A phenylalanine beside a proline, both in a loop, gives this target's binding site its greasy edge; close by, helices supply acids, arginines and small nonpolar residues. The target is an ABM domain-containing protein from Pseudomonadota, and the binder is a nanobody. Every structure and every binding effect described here is computed; none has been measured.

Target sequence: MKNEITCVFHLAVNDGQFPAFKELVSRVVEATSKEPGTLSYVYSICDDQKTAHIVERYRQQDVVSHVDITFAPFAEAFLSLVTITGLTVYGEPDDEIRARLNPFGAVYMKPFDGFTR

Starting design: QVQLVESGGGLVQAGGSLRLSCAASGASFRLFELTWFRQAPGKEREFVAAVIFESDSKTYLPSVKGRFTISRDNAKNTVYLQMSSLKPEDTAVYYCGGLVRPSGNPFNLRYYWGQGTQVTVSS

The predicted pose of the binder on its target:
Amino acid sequence: MKNEITCVFHLAVNDGQFPAFKELVSRVVEATSKEPGTLSYVYSICDDQKTAHIVERYRQQDVVSHVDITFAPFAEAFLSLVTITGLTVYGEPDDEIRARLNPFGAVYMKPFDGFTR
Amino acid sequence: QVQLVESGGGLVQAGGSLRLSCAASGASFRLFELTWFRQAPGKEREFVAAVIFESDSKTYLPSVKGRFTISRDNAKNTVYLQMSSLKPEDTAVYYCGGLVRPSGNPFNLRYYWGQGTQVTVSS
Repeated sequence: MKNEITCVFHLAVNDGQFPAFKELVSRVVEATSKEPGTLSYVYSICDDQKTAHIVERYRQQDVVSHVDITFAPFAEAFLSLVTITGLTVYGEPDDEIRARLNPFGAVYMKPFDGFTR
Repeated sequence: QVQLVESGGGLVQAGGSLRLSCAASGASFRLFELTWFRQAPGKEREFVAAVIFESDSKTYLPSVKGRFTISRDNAKNTVYLQMSSLKPEDTAVYYCGGLVRPSGNPFNLRYYWGQGTQVTVSS
């Protein structure tokens, strides 16, 4: 948890667009898998193929490069296929991270107790 | 609908300068971020520089830091890329991309690309 940022994105997949979204996501995941500071990056879908979540875990210093460098080339296609309906951010993100996540309506949650293995 | 239009590309000798513009237009909208990318023939699209409008935070590709400057004119909804000390390896089509909220729903974020402007740096 030290110096780590966890993001949970809530997505609504546009009607009929899950197959296209799944294909795009495979490319985003491949690009993201090359980032040593992205510790976890998992997309999950409900049975109705309309509600999806992303659970992402980063070293704090690597969030900006993920957003600006890795993800930005996919952003047009991504936002044409889904709507981001929520974002919760766990950790203590700095001002540069906050400036990039605030447009998505980020809610910031500072951990106060617990552990990770 | 929001449109991004790049301009200012051209042919320049090595060591020269160019200023690119990206003008955003459309019905009522809010622009959160504008990013310059470039794509040379046979290569993947490469990040060059970004500006975050909330904080005026700027990020640069390491190889252009100190040579390129991103700036903005909020009155004109325009972002500039001032390029100096240009090298032949800077030759590419330069694109701007922008994160936008069209008026209405606060969750209705979109990302738009411009059509690109060619920059050619001769040796």

The phenylalanine is F104 and its neighbour is P103. In the starting model, the binder's CDR3 covers them with L99 and L109, while F32 in CDR1 also packs against P103. CDR2 works around the target's D68, A99, R100 and N102. Numbering simply runs along each chain. Each round makes one or more mutations in the working design, which is at first the starting design, and a change is carried forward only if predicted binding improves.

### Round 1: three CDR3 positions

Problem: What happens to affinity for the target when F107T/L109E/R110L is introduced into the binder? F107 packs on the target's T85, L109 packs on F104, and R110 only grazes L79.

Solution: Predicted affinity falls sharply, and the working design stays as it was. The model finds no reliable placement for the variant, so new contacts can't be read. A likely factor is E109, which puts a charge where a greasy side chain met F104, though the three changes can't be separated.

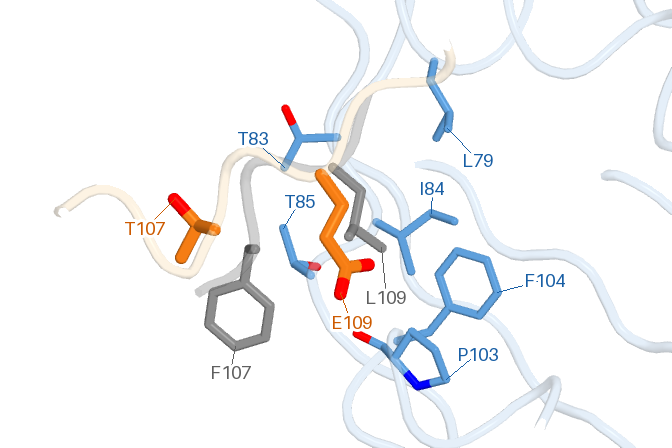
Close-up of L109E and F107T laid onto the earlier pose, with the old side chains gray, the new ones orange and target residues including T85, P103 and F104 blue. Only one of the repeated predictions is pictured each time, with dashes for its possible hydrogen bonds; only those that persist from model to model count as bonds in the text.

### Round 2: CDR1 position 32

Problem: Does the F32K variant hold on to the target more tightly? F32 lays its aromatic ring against the target's P103.

Solution: Seemingly not; its predicted grip loosens badly, and F32 stays. No trustworthy pose emerges. Lysine probably fails because it swaps an aromatic, nonpolar surface for a charged chain beside a proline.

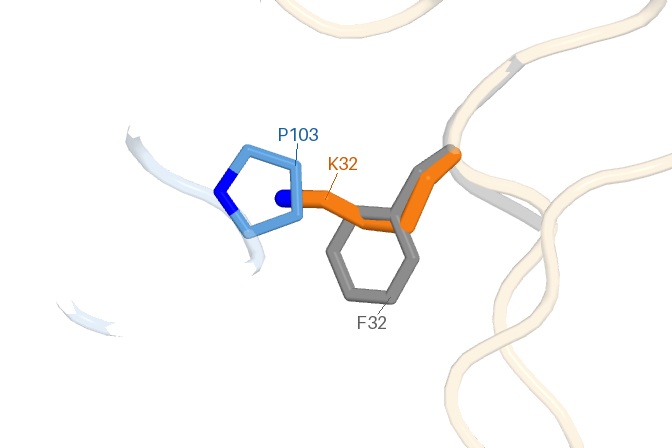
Close-up of F32K laid onto the earlier pose, beside the target's P103.

### Round 3: position 32 again

Problem: Is this binder improved by F32L? The mutation keeps a nonpolar side chain against P103 but removes the ring.

Solution: It appears not; predicted binding worsens, and the working design is unchanged. L32 has only slight contact with P103. L109 now reaches L79, and R110's side chain bonds to L79's backbone, but the hydrogen bonds from E54 to N102, S57 to E96 and T59 to D68 disappear. Leucine's smaller, non-aromatic surface may be too little to cover the proline.

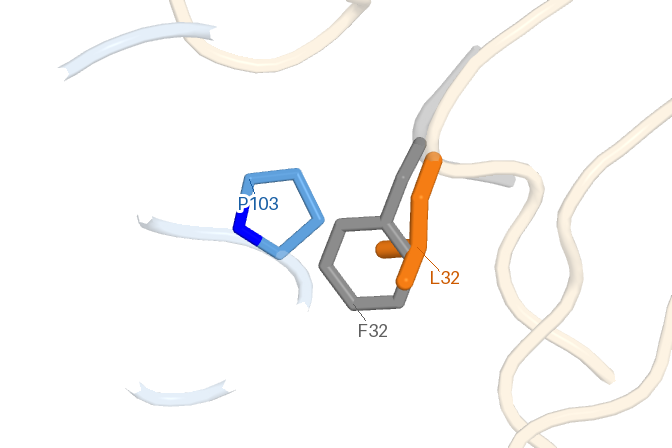
Close-up of F32L beside the target's P103.

### Round 4: CDR2 and CDR3 together

Problem: Does T59S/L109F/R110L leave the binding affinity of the binder intact? T59 in CDR2 hydrogen-bonds to the target's D68 and R100, L109 packs on F104, and R110 lightly meets L79.

Solution: No, predicted affinity drops a long way, and none of the three is kept. The modelled complex is too uncertain to show what replaces the old contacts. Losing R110's positive charge is one possible cause, but this round can't isolate it.

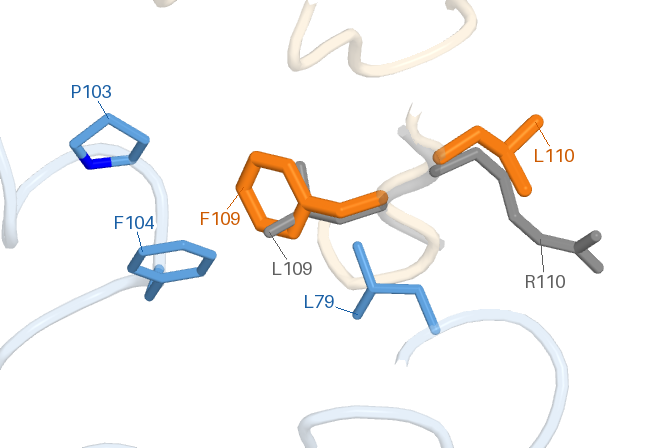
Close-up of L109F and R110L near the target's L79, P103 and F104.

### Round 5: CDR3 position 101

Problem: What happens to affinity for the target when R101T is introduced into the binder? R101's side chain hydrogen-bonds to the backbone of P103.

Solution: Predicted affinity falls, so R101 remains. T101 makes no lasting contact with the target. Threonine is shorter and uncharged, and probably can't replace the arginine's reach.

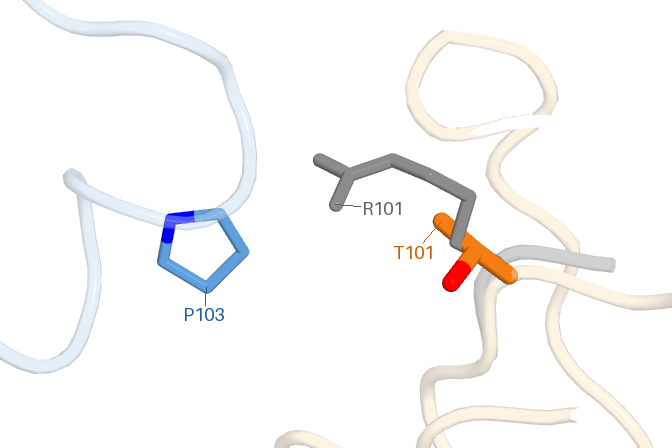
Close-up of R101T near the target's P103.

### Round 6: three more in CDR3

Problem: Does the L99N/L109Y/Y112Q variant hold on to the target more tightly? L99 packs on P103 and F104, L109 packs on F104, and Y112 sits at the fringe near E76.

Solution: Seemingly not; its grip is predicted to be far looser, and the working design stands. The new side chains can't be placed with confidence. Polar N99 seems a poor match for the nonpolar pair it faces, although its share of the loss is unknown.

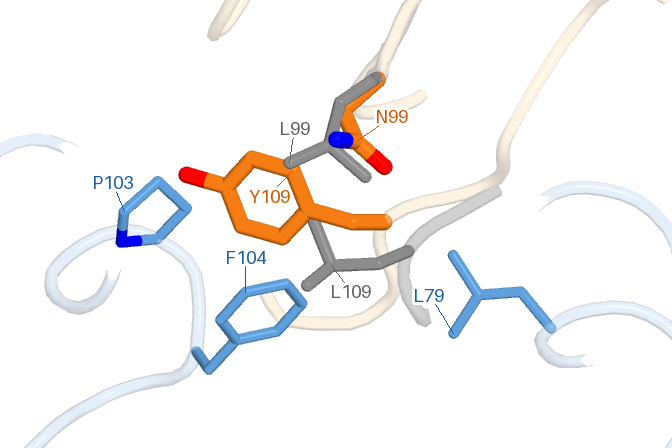
Close-up of L109Y and L99N laid onto the earlier pose, near the target's L79, P103 and F104.

### Round 7: CDR2 position 52

Problem: Is this binder improved by I52Q? I52 packs on the target's A99 and R100.

Solution: It appears not; predicted binding worsens, and I52 is retained. Q52 still packs on R100 but no longer on A99. E54 loses its hydrogen bond to N102, while R110 gains one to L79's backbone. The likely reason is that a polar side chain suits the alanine less well than a nonpolar one.

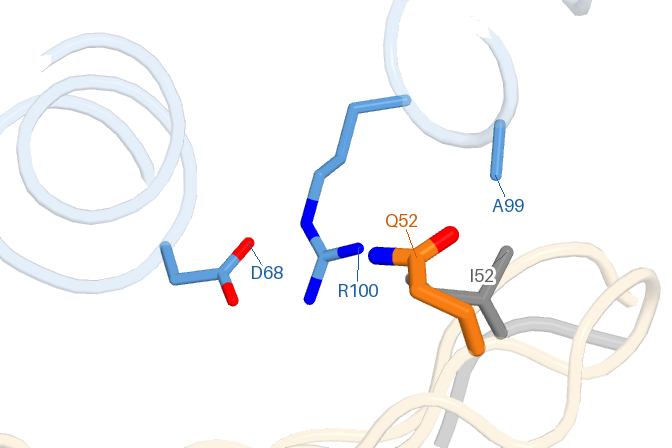
Close-up of I52Q near the target's D68, A99 and R100.

### Round 8: neighbours in CDR3

Problem: Does L109E/R110Y/Y111V leave the binding affinity of the binder intact? L109 packs on F104, R110 brushes L79, and Y111 packs on A75 and E76 of the target.

Solution: No, predicted affinity drops steeply, and the trio is discarded. The model offers no dependable view of the new contacts. As in the first round, an acid at 109 faces a greasy patch, which probably hurts, but V111 also gives up an aromatic ring.

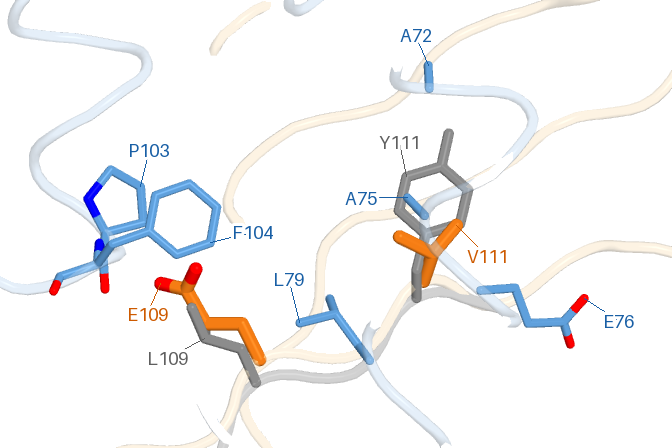
Close-up of Y111V and L109E laid onto the earlier pose, with target residues including A75, E76 and F104.

### Round 9: position 109 alone

Problem: What happens to affinity for the target when L109F is introduced into the binder? This isolates L109, which packs on F104.

Solution: Predicted affinity falls, and L109 stays. F109 actually touches more of the target, packing on L79, P103 and F104, but R101 loses its bond to P103's backbone. The bulkier ring may disturb its surroundings; extra contact is not the same as better binding.

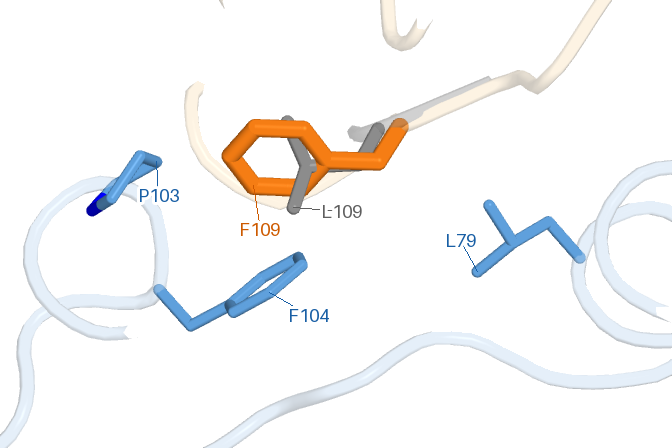
Close-up of L109F near the target's L79, P103 and F104.

### Round 10: positions 59, 110 and 111

Problem: Does the T59Y/R110L/Y111Q variant hold on to the target more tightly? T59 hydrogen-bonds to D68 and R100, R110 has marginal contact with L79, and Y111 packs on A75 and E76.

Solution: Seemingly not; the predicted loss is large, and nothing carries forward. Again the pose is unreliable. Q111 replaces an aromatic ring with a smaller polar chain, a plausible weakness, but the other two mutations could matter as much.

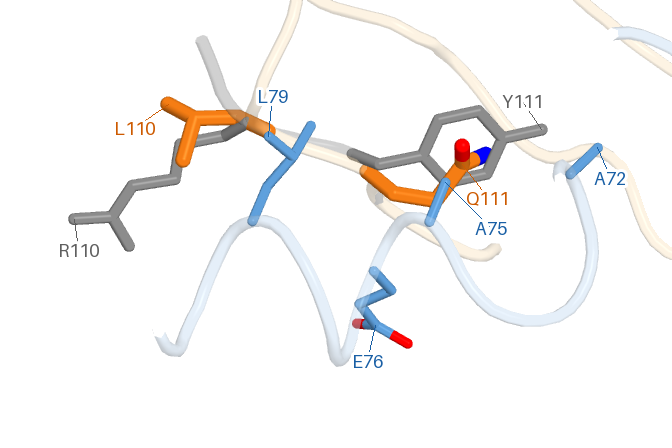
Close-up of Y111Q and R110L laid onto the earlier pose, near the target's A72, A75, E76 and L79.

### Round 11: position 59 alone

Problem: Is this binder improved by T59D? T59 hydrogen-bonds to the target's D68 and R100.

Solution: It appears not; predicted binding is about the same, and T59 is kept. D59 places one negative charge near another, at D68, which should be unfavourable. R110 gains a bond to L79's backbone, which may offset the cost, but the contacts don't settle the matter.

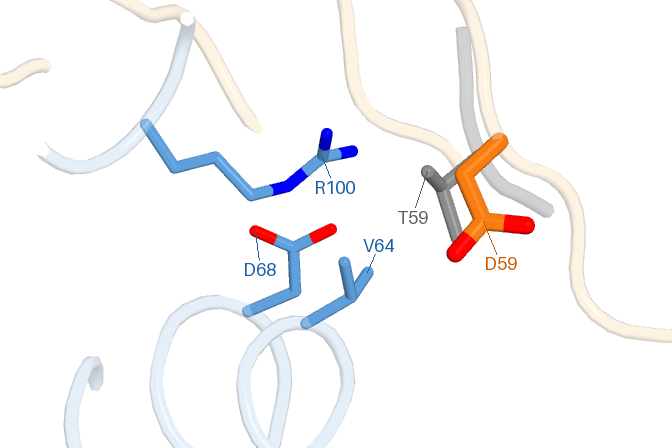
Close-up of T59D near the target's V64, D68 and R100.

### Round 12: positions 101, 109 and 110

Problem: Does R101E/L109I/R110I leave the binding affinity of the binder intact? R101 bonds to P103's backbone, L109 packs on F104, and R110 is loosely placed by L79.

Solution: No, predicted affinity drops heavily, and the working design is untouched. I109 packs on both P103 and F104, and E54 gains contact with A99, yet E101 and I110 find no stable partner. Removing two positive charges may be the problem, though the round can't say which matters more.

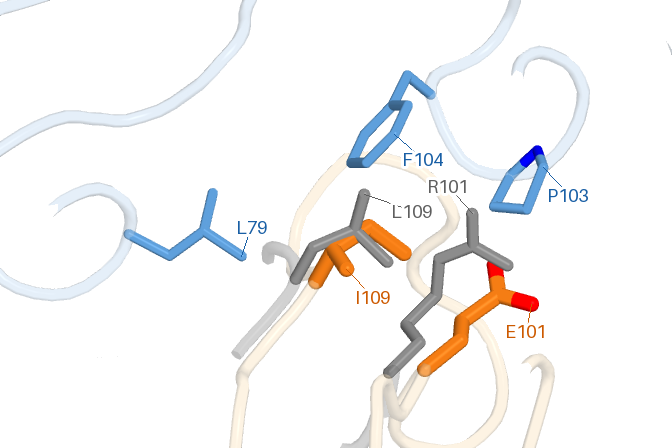
Close-up of L109I and R101E near the target's L79, P103 and F104.

### Round 13: position 111 alone

Problem: What happens to affinity for the target when Y111F is introduced into the binder? Y111 packs on A75 and E76, and the mutation removes only its hydroxyl.

Solution: Predicted affinity rises, and Y111F joins the working design. F111 keeps the same two contacts, while F37 now also packs on I69 and W113 on A72. A less polar ring probably suits this largely nonpolar stretch of helix better.

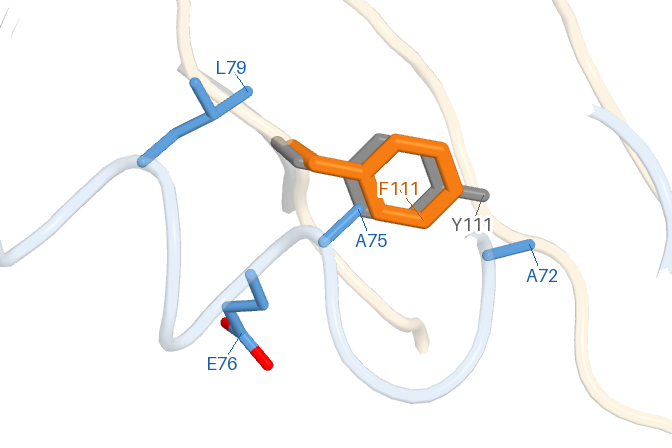
Close-up of Y111F near the target's A72, A75, E76 and L79.

### Round 14: positions 54, 99 and 110

Problem: Does the E54N/L99V/R110F variant hold on to the target more tightly? E54 hydrogen-bonds to and packs on N102, L99 packs on P103 and F104, and R110's side chain now bonds to L79's backbone.

Solution: Seemingly not; its predicted grip is much weaker, and the design carrying F111 stays. No firm pose supports a contact-by-contact account. Two of the changes remove charge, and V99 is smaller than leucine; any of these could contribute.

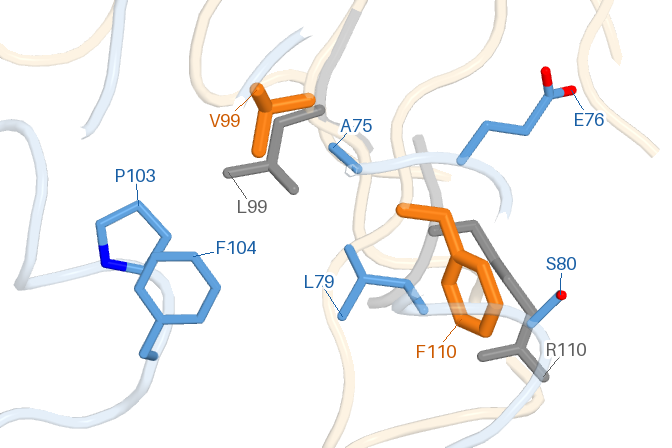
Close-up of L99V and R110F laid onto the earlier pose, with target residues including L79, P103 and F104.

### Round 15: positions 107, 111 and 112

Problem: Is this binder improved by F107I/F111N/Y112R? F107 packs on T85, F111 packs on A75 and E76, and Y112 has a faint contact with E76.

Solution: It appears not; predicted binding worsens greatly, and all three are dropped. The variant's placement is too doubtful to interpret. N111 trades a nonpolar ring for a small polar group, which probably suits the site poorly, but it isn't tested alone.

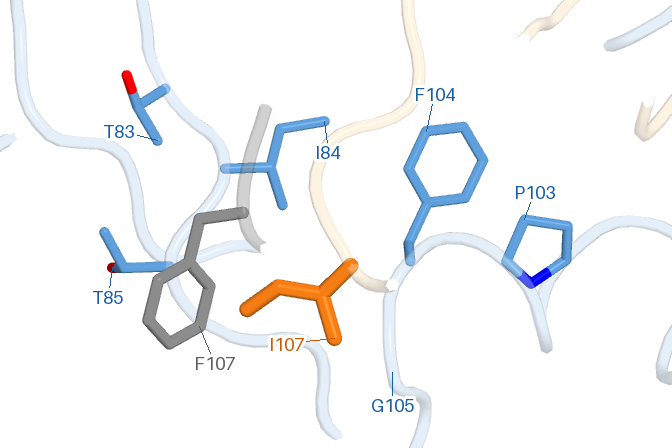
Close-up of F107I laid onto the earlier pose, with target residues including T85, P103 and F104.

### Round 16: positions 33, 52 and 110

Problem: Does E33Y/I52P/R110K leave the binding affinity of the binder intact? E33 in CDR1 sits near the like-charged D68, I52 packs on A99 and R100, and R110 bonds to L79's backbone.

Solution: No, predicted affinity actually increases, and all three join the working design. Y33 hydrogen-bonds to D68 and packs on D68 and R100. P52 and K110 preserve the old contacts, and S57 packs on E96 and bonds to R100 through its own backbone. F37 loses I69, W113 loses A72, and R101 loses its bond to P103. Relief of the clash of charges at D68 is a likely help, but the credit can't be divided.

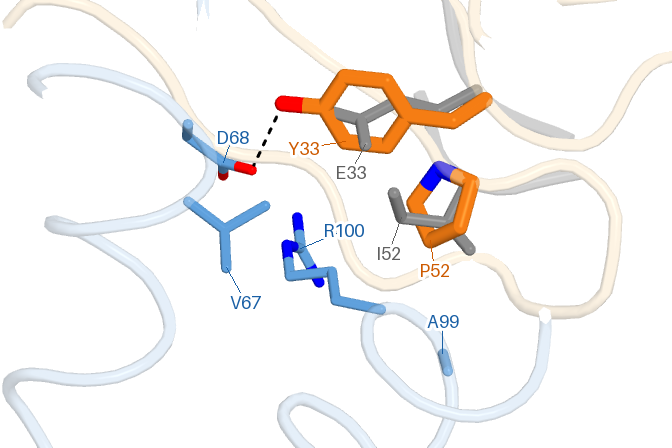
Close-up of E33Y and I52P near the target's V67, D68, A99 and R100.

### Round 17: position 32 in the new setting

Problem: What happens to affinity for the target when F32K is introduced into the binder? F32 still packs on P103, but the surrounding design has changed.

Solution: Predicted affinity falls sharply, and F32 remains. Once more no credible pose appears. The earlier inference still fits: a charged chain is a poor substitute for an aromatic ring against proline.

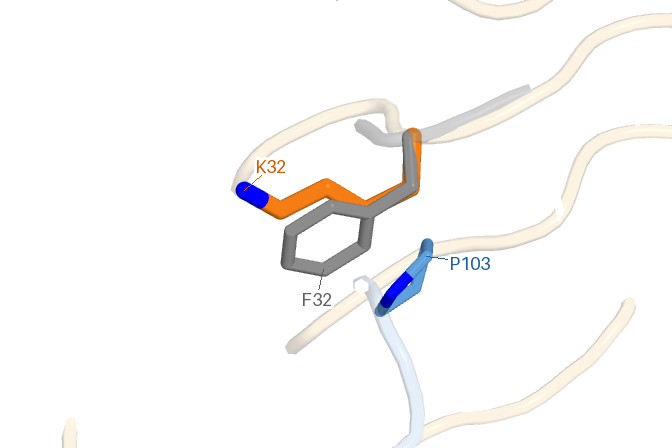
Close-up of F32K laid onto the earlier pose, beside the target's P103.

### Round 18: three positions off the main contacts

Problem: Does the S28N/K58T/P102L variant hold on to the target more tightly? None of the three original residues has a lasting contact with the target.

Solution: Seemingly not; its predicted grip stays similar, and the working design is kept. T58 just reaches R100, while N28 and L102 remain without steady contact. R101 regains its bond to P103's backbone, but T59 loses its bond to R100. Little change is unsurprising for positions at the margin.

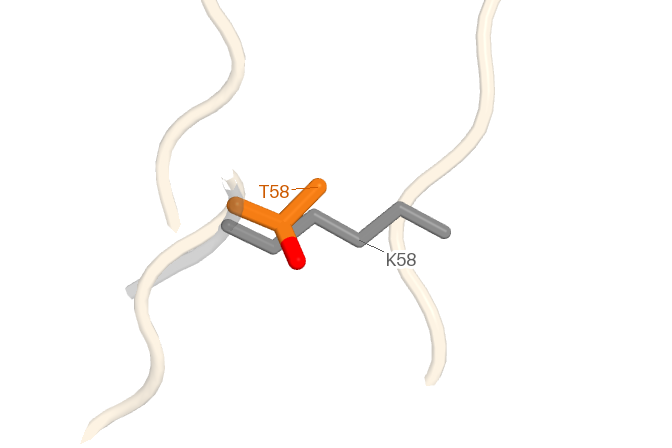
Close-up of K58T, with no target residue near enough to be drawn.

### What this target wants from a binder

The best design overall is the one from round 16, carrying E33Y, I52P, R110K and Y111F. Its predicted binding is far better than the starting design's.

Final design: QVQLVESGGGLVQAGGSLRLSCAASGASFRLFYLTWFRQAPGKEREFVAAVPFESDSKTYLPSVKGRFTISRDNAKNTVYLQMSSLKPEDTAVYYCGGLVRPSGNPFNLKFYWGQGTQVTVSS

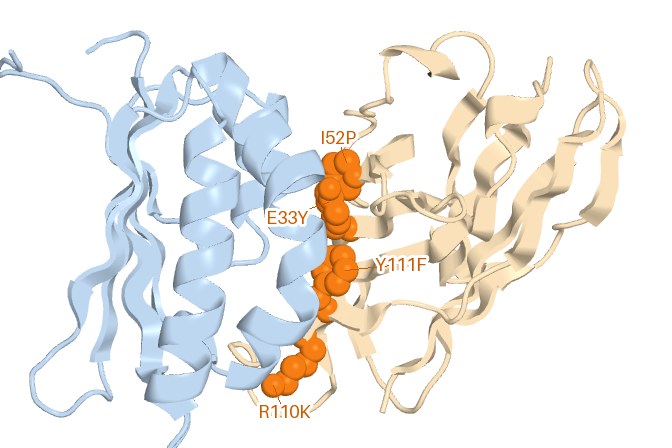
The whole final complex, with the target pale blue, the binder pale orange and the side chains that differ from the start shown as orange spheres.

The predictions favor an aromatic ring at 32 against P103: leucine is worse there, and lysine much worse in two settings. At 109 they favor leucine facing F104, since phenylalanine alone is worse; glutamate, tyrosine and isoleucine appear only in losing combinations. Leucine at 99 covers the same greasy pair, but its replacements were never isolated.

Near D68 and R100, tyrosine at 33 looks better suited than an acid, though it arrived with two other mutations. Position 52 favors a nonpolar side chain: isoleucine and proline both pack on A99 and R100, while glutamine loses the alanine and predicted affinity. Threonine at 59 has useful hydrogen bonds, yet aspartate does about as well, so that position seems tolerant.

On the helix around A75 and E76, phenylalanine at 111 is the clearest single gain. A positive charge at 110 can bond to L79's backbone, and every uncharged replacement sat in a combination that failed. Arginine at 101 is better than threonine in the starting design, but its bond to P103 isn't essential, because the best design lacks it.

What the predictions advise against is charge facing P103, polar side chains against A99, and extra bulk at 109 merely to gain contacts.